# Study questions: nanobody mutations against a DUF551 domain-containing protein

The target is a DUF551 domain-containing protein from Bacillota, and the binder is a nanobody. Residues are numbered sequentially along each chain as shown, not by an antibody scheme.

Target sequence: MSGEMMQFPNNMKQFLDKYSFLDKERIYTNGSLLIPTFRAEQALEHYVPKWNSINNGLPCMELVYESSFNNNYESKNVLIQTKRDEIYSAYCVKTVYKDMKFKEKINWYTHGTGGRKMKVMSKIVAWMPLPELYTGE

Starting binder, the first parent: QVQLVESGGGLVQAGGSLRLSCAASGSTIGNHNMGWYRQAPGKERELVAAIIVGIGEIYYADSVKGRFTISRDNAKNTVYLQMNSLKPEDTAVYYCAAANDDRRNEYWGQGTQVTVSS

Everything said here about structure or binding is inferred by computation; none of it has been observed in an experiment.

## Ala97Leu, Ala99Leu, Arg104Phe

Q: Tell me whether Ala97Leu, Ala99Leu and Arg104Phe, all in CDR3, affect how the binder binds the target.

A: They seem to: predicted binding weakens, and the parent stays. In the parent, binder Ala97 and Ala99 rest against target Phe69. Arg104 forms a salt bridge with target Glu74, hydrogen-bonds to the backbone of Val64, and lies against Val64 and Tyr65. The new side chains get no reliable modelled placement. Phenylalanine has no charge to offer Glu74, which may be part of the loss, though the three mutations are not separated.

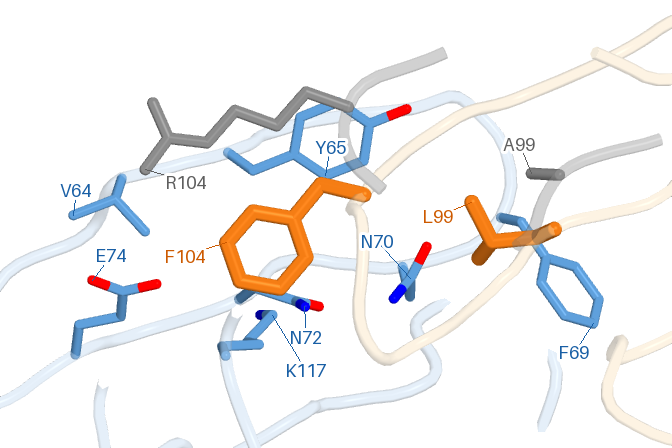
Close-up of Arg104Phe and Ala99Leu, with the old side chains gray, the new ones orange and target residues including Val64, Tyr65, Phe69 and Glu74 blue. Dashes in these pictures mark polar contacts in a single prediction; the text follows the consensus of the predictions, so the two can differ.

## Gly35Met, Ala50Pro, Gly54Trp, Asn105Val

Q: Is this set bad news for binding: Gly35Met in CDR1, Ala50Pro and Gly54Trp in CDR2, and Asn105Val in CDR3?

A: Yes, predicted binding suffers badly, and the parent is kept. The original residues make only light contact: Gly35 and Ala50 with target Phe69, Gly54 with Tyr97 and Lys105, and Asn105 with Tyr65. The model cannot place the replacements with confidence. Methionine adds bulk where Gly35 has no side chain, so crowding near Phe69 is one possible reason.

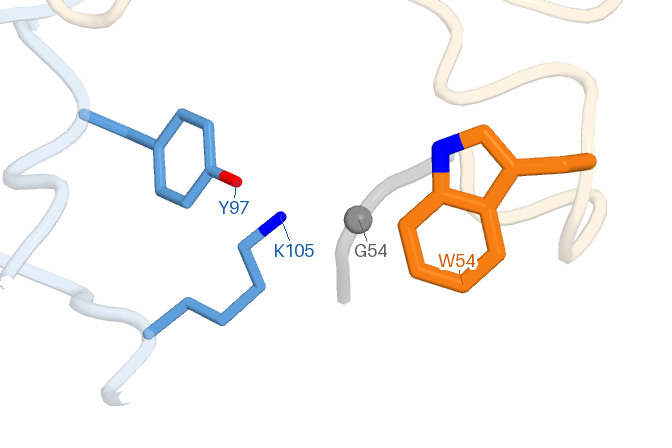
Close-up of Gly54Trp, laid onto the earlier design's pose, with target Tyr97 and Lys105.

## Ile52Val, Glu57Leu, Ala99Ile

Q: Comment on whether Ile52Val and Glu57Leu, in CDR2, with Ala99Ile, in CDR3, favour or disfavour binding to the target.

A: Together they are predicted to disfavour it, so the parent stands. There, Ile52 sits against target Tyr97 and Met100, Glu57 pairs its charge with Lys103, and Ala99 touches Phe69. Where the new side chains settle is unclear. Leucine cannot form a salt bridge with Lys103, which may matter, but the candidate does not show which mutation costs most.

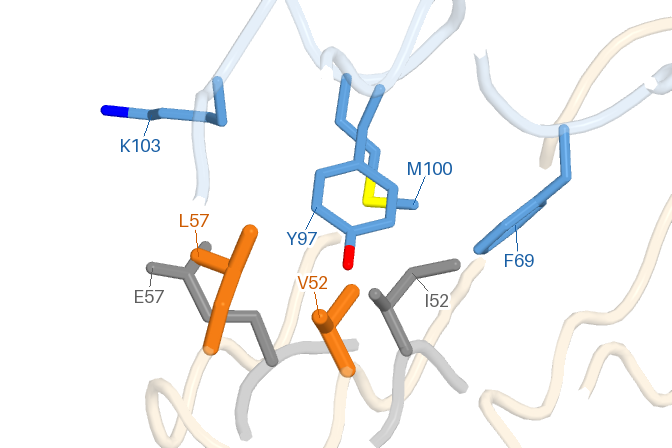
Close-up of Ile52Val and Glu57Leu, with target Phe69, Tyr97, Met100 and Lys103.

## Asn33Asp, Met34Val, Gly54Leu

Q: Tell me whether Asn33Asp and Met34Val, in CDR1, and Gly54Leu, in CDR2, affect how the binder binds the target.

A: They seem to: binding is predicted to improve, and this candidate becomes the parent. Residue 33 moves from target Phe69 to Tyr97, where Asp33 gains a hydrogen bond. Val34, like Met34, only grazes Phe69. Leu54 now lies against Thr95, Tyr97 and Lys105, where glycine offered almost nothing; that added nonpolar contact plausibly helps. CDR3 shifts too: Asp101 loses its contacts with Asn72 and Tyr97, while the backbones of Asp102 and Arg103 bond to Asn72 and Asn70. Credit belongs to the group.

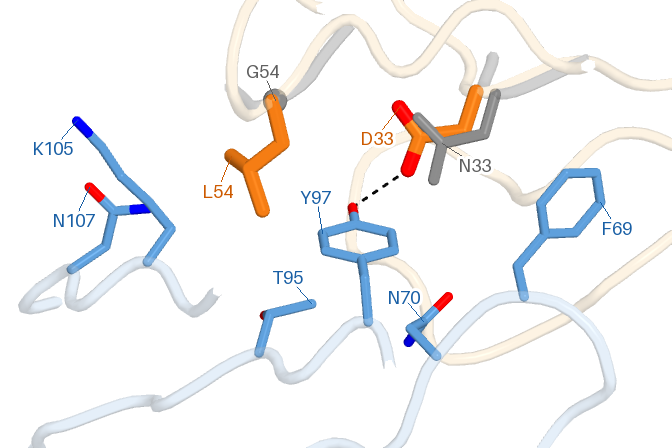
Close-up of Gly54Leu and Asn33Asp, with target residues including Phe69, Thr95, Tyr97 and Lys105.

## Gly35Asp, Ile52Thr, Arg104Met

Q: Is it bad news for binding to combine Gly35Asp in CDR1, Ile52Thr in CDR2 and Arg104Met in CDR3?

A: Yes, the predicted loss is large, and the parent does not change. Gly35 merely brushes target Phe69, but Ile52 is in contact with Tyr97 and Met100, and Arg104 holds Glu74 by a salt bridge while lying along Tyr65. No dependable position emerges for the new side chains. Methionine is uncharged, so it cannot replace the link to Glu74; that may contribute.

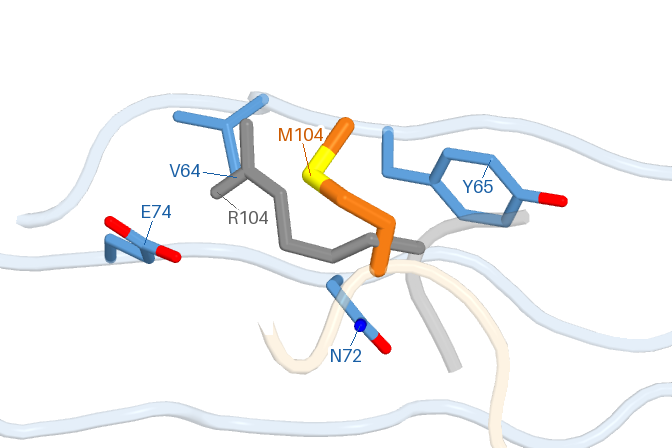
Close-up of Arg104Met, with target Val64, Tyr65, Asn72 and Glu74.

## Ile52Leu, Tyr59Gly, Arg103Gly, Arg104Leu

Q: Comment on whether Ile52Leu and Tyr59Gly, in CDR2, with Arg103Gly and Arg104Leu, in CDR3, favour or disfavour binding.

A: They strongly disfavour it in the prediction, and the parent is retained. Its Ile52 touches target Tyr97 and Met100, Tyr59 touches Asp99 and Met100, Arg103 bonds through its backbone to Asn70 and Asn72, and Arg104 pairs with Glu74. The replacements have no trustworthy modelled contacts. Glycine removes the whole Tyr59 side chain, a likely cost, but with four mutations the blame cannot be divided.

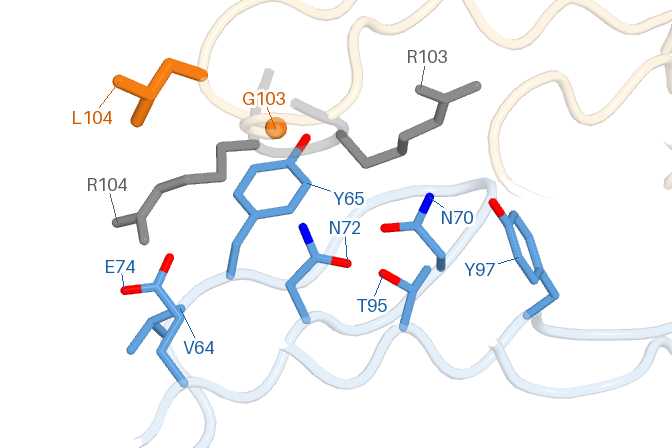
Close-up of Arg103Gly and Arg104Leu, with target residues including Tyr65, Asn70, Asn72 and Glu74.

## Ala99Asn, Asp101Asn, Arg103Ile

Q: Tell me whether three CDR3 mutations, Ala99Asn, Asp101Asn and Arg103Ile, affect how the binder binds the target.

A: They seem to: predicted binding improves, and the candidate is the new parent. Ala99 touches only target Phe69, whereas Asn99 also meets Tyr65 and hydrogen-bonds to Tyr65 and Asn70. Asp101 has no lasting contact; Asn101 sits against Tyr65 and Asn72 and hydrogen-bonds to Asn70. Arg103 gives up its contacts with Asn70 and Asn72, and Ile103 finds none. The new polar contacts on a polar stretch of target probably outweigh that loss, though no mutation is tested alone. Asp33 also loses its contacts with Tyr97.

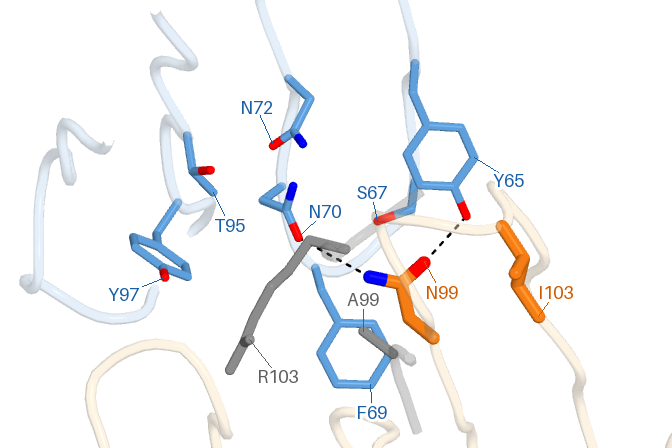
Close-up of Ala99Asn and Arg103Ile, with target residues including Tyr65, Phe69, Asn70 and Asn72.

## Val34Ile, Ala50Ser, Asn99Tyr, Glu106Pro

Q: Is this combination bad news for binding: Val34Ile in CDR1, Ala50Ser in CDR2, and Asn99Tyr and Glu106Pro in CDR3?

A: Yes, binding is predicted to suffer greatly, and the parent remains. Val34 and Ala50 contribute little, but Asn99 hydrogen-bonds to target Tyr65 and Asn70, and Glu106 hydrogen-bonds to Ser68, both side chain and backbone, while resting on Ser67. The new contacts cannot be read reliably. Proline's side chain cannot hydrogen-bond to Ser68, which may explain some of the drop.

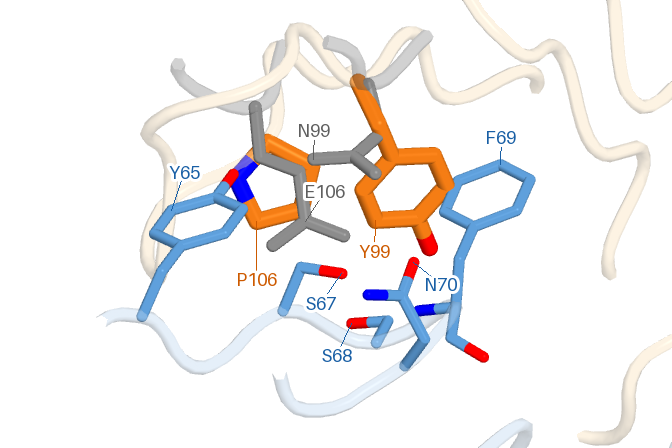
Close-up of Asn99Tyr and Glu106Pro, laid onto the earlier design's pose, with target Tyr65, Ser67, Ser68, Phe69 and Asn70.

## Ile52Val, Gly56Pro, Asn105Lys

Q: Comment on whether Ile52Val and Gly56Pro, in CDR2, and Asn105Lys, in CDR3, favour or disfavour binding to the target.

A: They do neither, by prediction: binding is about the same, and the parent is kept. Val52 still meets target Tyr97 and Met100 but loses Phe102. Residue 56 has no lasting contact before or after. Lys105 keeps the hydrogen bond to Tyr65, as expected for a bond made by the binder's backbone rather than its side chain.

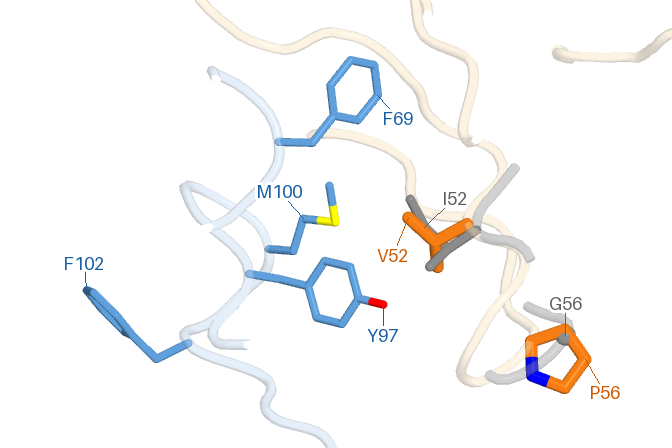
Close-up of Ile52Val and Gly56Pro, with target Phe69, Tyr97, Met100 and Phe102.

## Ala50Ile, Tyr59Phe, Asn99Arg

Q: Tell me whether Ala50Ile and Tyr59Phe, in CDR2, with Asn99Arg, in CDR3, affect how the binder binds the target.

A: They seem to: predicted binding weakens sharply, leaving the parent in place. In it, Ala50 lightly touches target Phe69 and Met100. Tyr59 hydrogen-bonds to the backbone of Asp99 and lies against Met100 and Phe102, and Asn99 bonds to Tyr65 and Asn70. The replacements cannot be positioned with confidence. Phenylalanine lacks tyrosine's hydroxyl, so the bond to Asp99 cannot survive; this is a possible contributor, not an isolated cause.

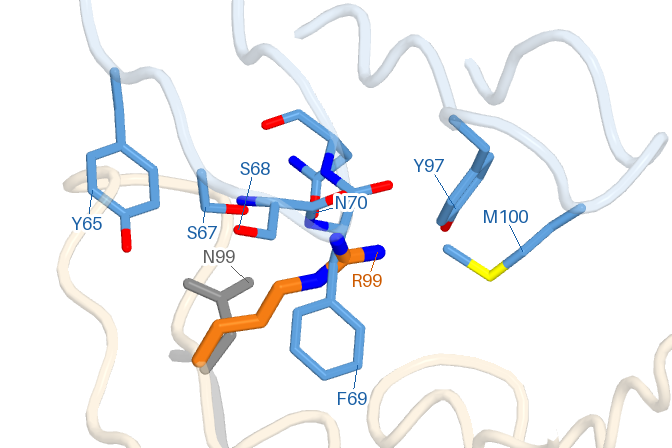
Close-up of Asn99Arg, laid onto the earlier design's pose, with target residues including Tyr65, Phe69, Asn70 and Tyr97.

## Gly35Met, Asn101Tyr, Glu106Tyr

Q: Is it bad news for binding when Gly35Met, in CDR1, joins Asn101Tyr and Glu106Tyr, in CDR3?

A: Yes, the prediction is much weaker binding, and the parent carries on. It has Asn101 against target Tyr65 and Asn72, with a hydrogen bond to Asn70, and Glu106 bonded to Ser68. Gly35 barely meets Phe69. The new arrangement is too uncertain to interpret. Tyrosine is far larger than asparagine and may not fit the space at 101, but the other two mutations could be equally costly.

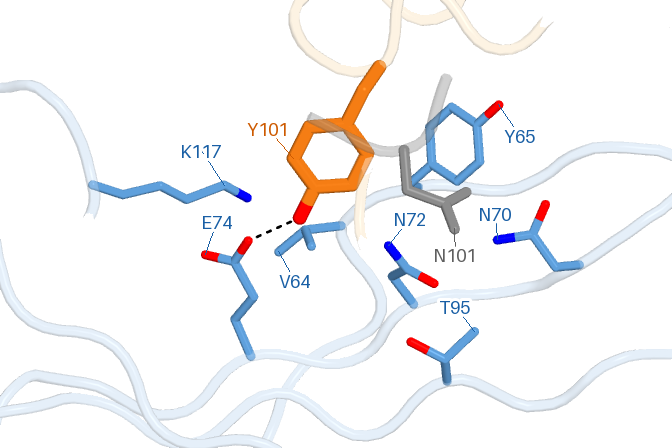
Close-up of Asn101Tyr, with target residues including Tyr65, Asn70, Asn72 and Lys117.

## Asn99His, Asp102Ala, Asn105Ser

Q: Comment on whether the CDR3 mutations Asn99His, Asp102Ala and Asn105Ser favour or disfavour binding.

A: They are predicted to disfavour it, and the parent holds. His99 keeps hydrogen bonds to target Tyr65 and Asn70 and adds one to Ser67, so its own contacts do not look poor. Elsewhere, Ala102 loses the salt bridge between Asp102 and Lys117, Ser105 loses the backbone bond to Tyr65, and three CDR2 residues let go of Phe102. Alanine has no charge for Lys117, a plausible part of the loss.

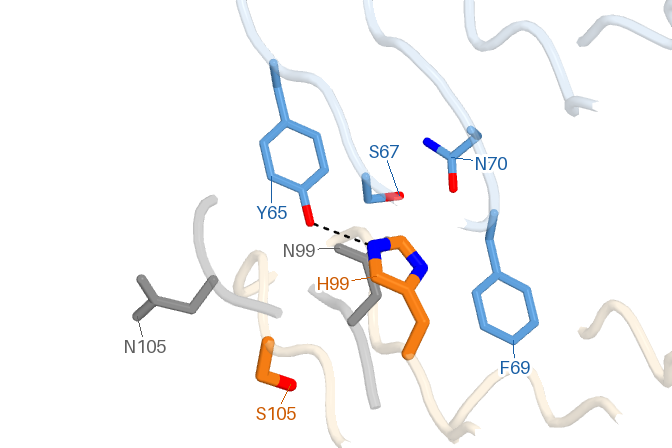
Close-up of Asn99His and Asn105Ser, with target Tyr65, Ser67, Phe69 and Asn70.

## Ile52Phe, Tyr59Val, Asn101Gln

Q: Tell me whether Ile52Phe and Tyr59Val, in CDR2, and Asn101Gln, in CDR3, affect how the binder binds the target.

A: They seem to: predicted binding weakens, and the parent stays. Phe52 swaps target Phe102 for Phe69 while keeping Tyr97 and Met100. Gln101 touches Tyr65, Asn70 and Asn72 and hydrogen-bonds to Asn72 and Thr95, so more contact there does not bring a better candidate. Val59 keeps only Met100. Without a hydroxyl it cannot bond to Asp99, which may be one cost. Leu54 also loses Thr95 and Lys105.

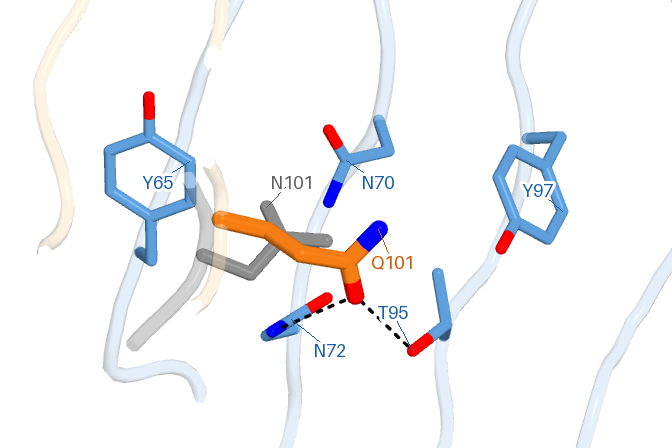
Close-up of Asn101Gln, with target Tyr65, Asn70, Asn72, Thr95 and Tyr97.

## Gly35Lys, Ile55Val, Tyr59Trp

Q: Is this trio bad news for binding: Gly35Lys in CDR1, with Ile55Val and Tyr59Trp in CDR2?

A: Yes, predicted binding falls steeply, and the parent is unchanged. Lys35 gains contact with target Phe69 and a hydrogen bond to the backbone of Lys98. Val55 keeps its neighbours, Phe102 and Lys105. Trp59 retains Met100 but loses Phe102 and the bond to Asp99, while framework Tyr37 loses its bond to Ser68 and its contact with Phe69. Lysine's bulk and charge in place of glycine may disturb this region, but the cause is not isolated.

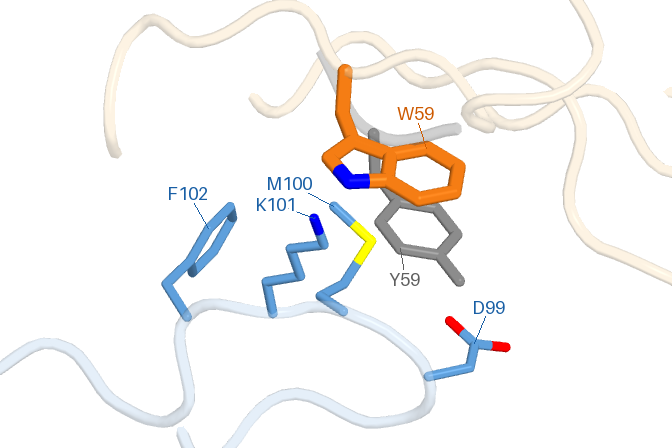
Close-up of Tyr59Trp, with target Asp99, Met100, Lys101 and Phe102.

## Asn100Tyr, Asn101Tyr, Asp102Tyr, Glu106Ile

Q: Comment on whether four CDR3 mutations, Asn100Tyr, Asn101Tyr, Asp102Tyr and Glu106Ile, favour or disfavour binding to the target.

A: They heavily disfavour it in the prediction, and the parent is kept. Asn100 only skims target Tyr65, but Asn101 bonds to Asn70, Asp102 forms a salt bridge with Lys117, and Glu106 bonds to Ser68. None of the new side chains has a dependable placement. Tyrosine does not carry aspartate's negative charge, so losing the Lys117 pairing may contribute alongside the other changes.

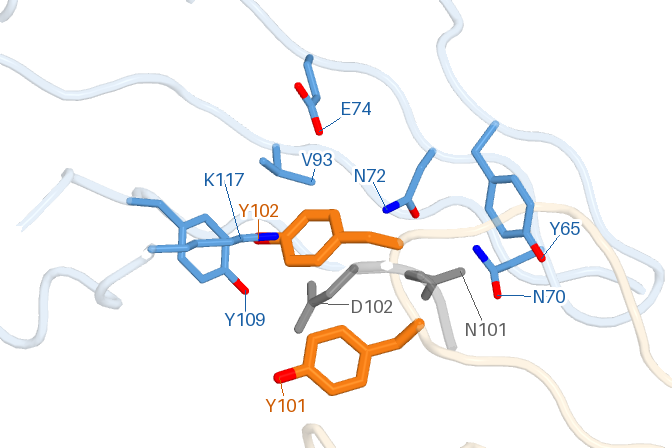
Close-up of Asn101Tyr and Asp102Tyr, laid onto the earlier design's pose, with target residues including Tyr65, Asn70, Tyr109 and Lys117.

## His32Tyr, Ile52Val, Ile58Leu, Asn105Lys

Q: Tell me whether His32Tyr in CDR1, Ile52Val and Ile58Leu in CDR2, and Asn105Lys in CDR3 affect how the binder binds the target.

A: They seem to: binding is predicted to improve, and this candidate becomes the parent. Yet the contacts hardly move. Residue 32 has no lasting contact either way, Val52 keeps target Tyr97, Met100 and Phe102, residue 58 still only grazes Phe102, and the backbone of Lys105 still bonds to Tyr65. Ile55 additionally reaches Tyr97. These contacts do not explain the gain. Ile52Val and Asn105Lys made no clear difference alongside Gly56Pro, but that does not settle which mutation helps here.

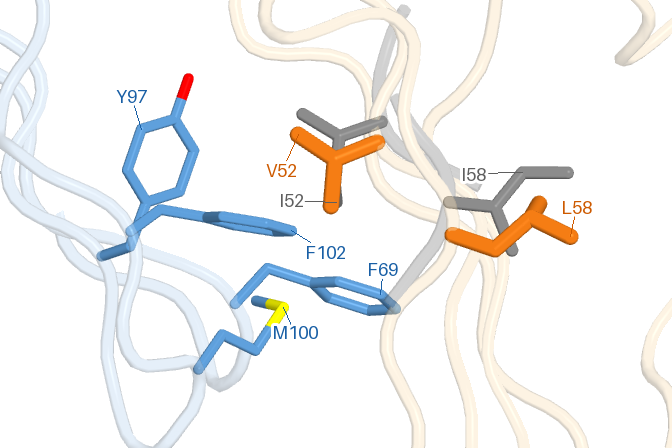
Close-up of Ile52Val and Ile58Leu, with target Phe69, Tyr97, Met100 and Phe102.

## Ala50Trp, Leu54Gln, Ala98Met

Q: Is it bad news for binding to make Ala50Trp and Leu54Gln, in CDR2, together with Ala98Met, in CDR3?

A: Yes, predicted binding suffers, and the parent stays. Trp50 gains fuller contact with target Phe69 and Met100, and Gln54 trades Lys105 for a hydrogen bond to Tyr109. Residue 98 still just grazes Phe69. Meanwhile Asp33 loses Phe69, and Tyr37 exchanges its bond to Ser68 for one to Asp99. Tryptophan is far bulkier than alanine and may push the binder out of its earlier arrangement, though this is only an inference.

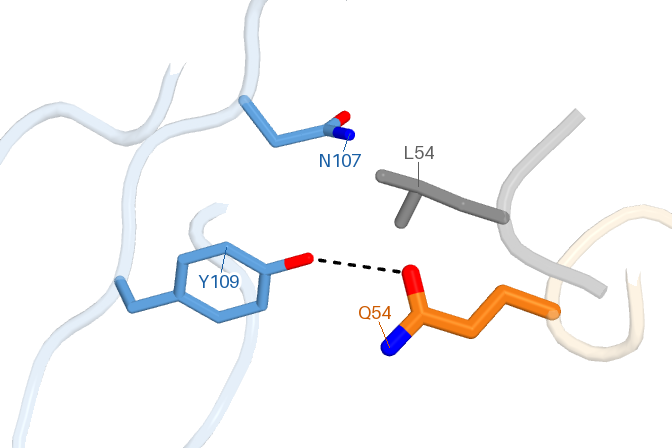
Close-up of Leu54Gln, with the old binder laid onto the new pose and target Asn107 and Tyr109.

## The overall best design

The best design is the parent formed by His32Tyr, Ile52Val, Ile58Leu and Asn105Lys on top of the two earlier improved sets. It is predicted to bind far better than the starting binder, with a confidently modelled interface.

Final binder sequence: QVQLVESGGGLVQAGGSLRLSCAASGSTIGNYDVGWYRQAPGKERELVAAIVVLIGELYYADSVKGRFTISRDNAKNTVYLQMNSLKPEDTAVYYCAANNNDIRKEYWGQGTQVTVSS

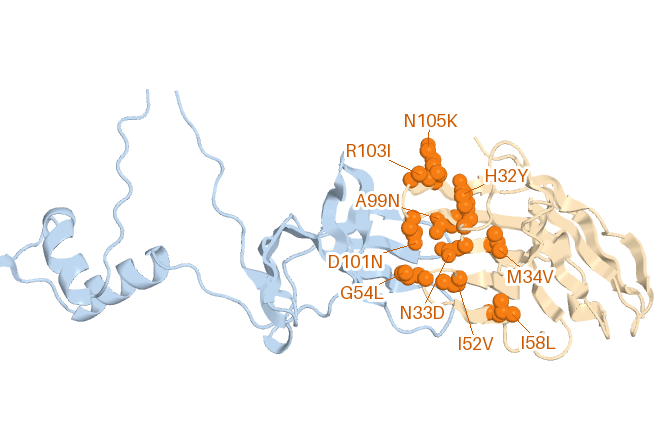
The whole final complex, with the target pale blue, the binder pale orange and the side chains that differ from the start shown as orange spheres.

## What this target wants from a binder

The predictions favor charge matched to charge at the edges of the site. Arg104 suits target Glu74, and Asp102 suits Lys117; every uncharged replacement tried at either position sits in a weaker candidate. Glu106 belongs beside Ser67 and Ser68, where proline, tyrosine and isoleucine all appear in much weaker sets.

In the middle of CDR3, compact polar side chains look best. Asn99 and Asn101 serve target Tyr65, Asn70 and Asn72, while larger replacements at both positions accompany losses, even when they make more contacts. At 105, the useful bond to Tyr65 comes from the backbone, and lysine is compatible with it.

CDR2 faces Tyr97, Met100, Phe102 and Lys105. It favors a modest nonpolar side chain at 52, with isoleucine or valine both workable, and leucine at 54. Tyr59 is worth keeping for its ring and its hydroxyl: glycine, phenylalanine, valine and tryptophan all come with weaker predictions.

Small residues deserve protection too. Every replacement of Gly35 or Ala50 falls in a weaker candidate, so bulk near Phe69 is best avoided. Because mutations were always tested in groups, these are leanings for each position, not proven single effects.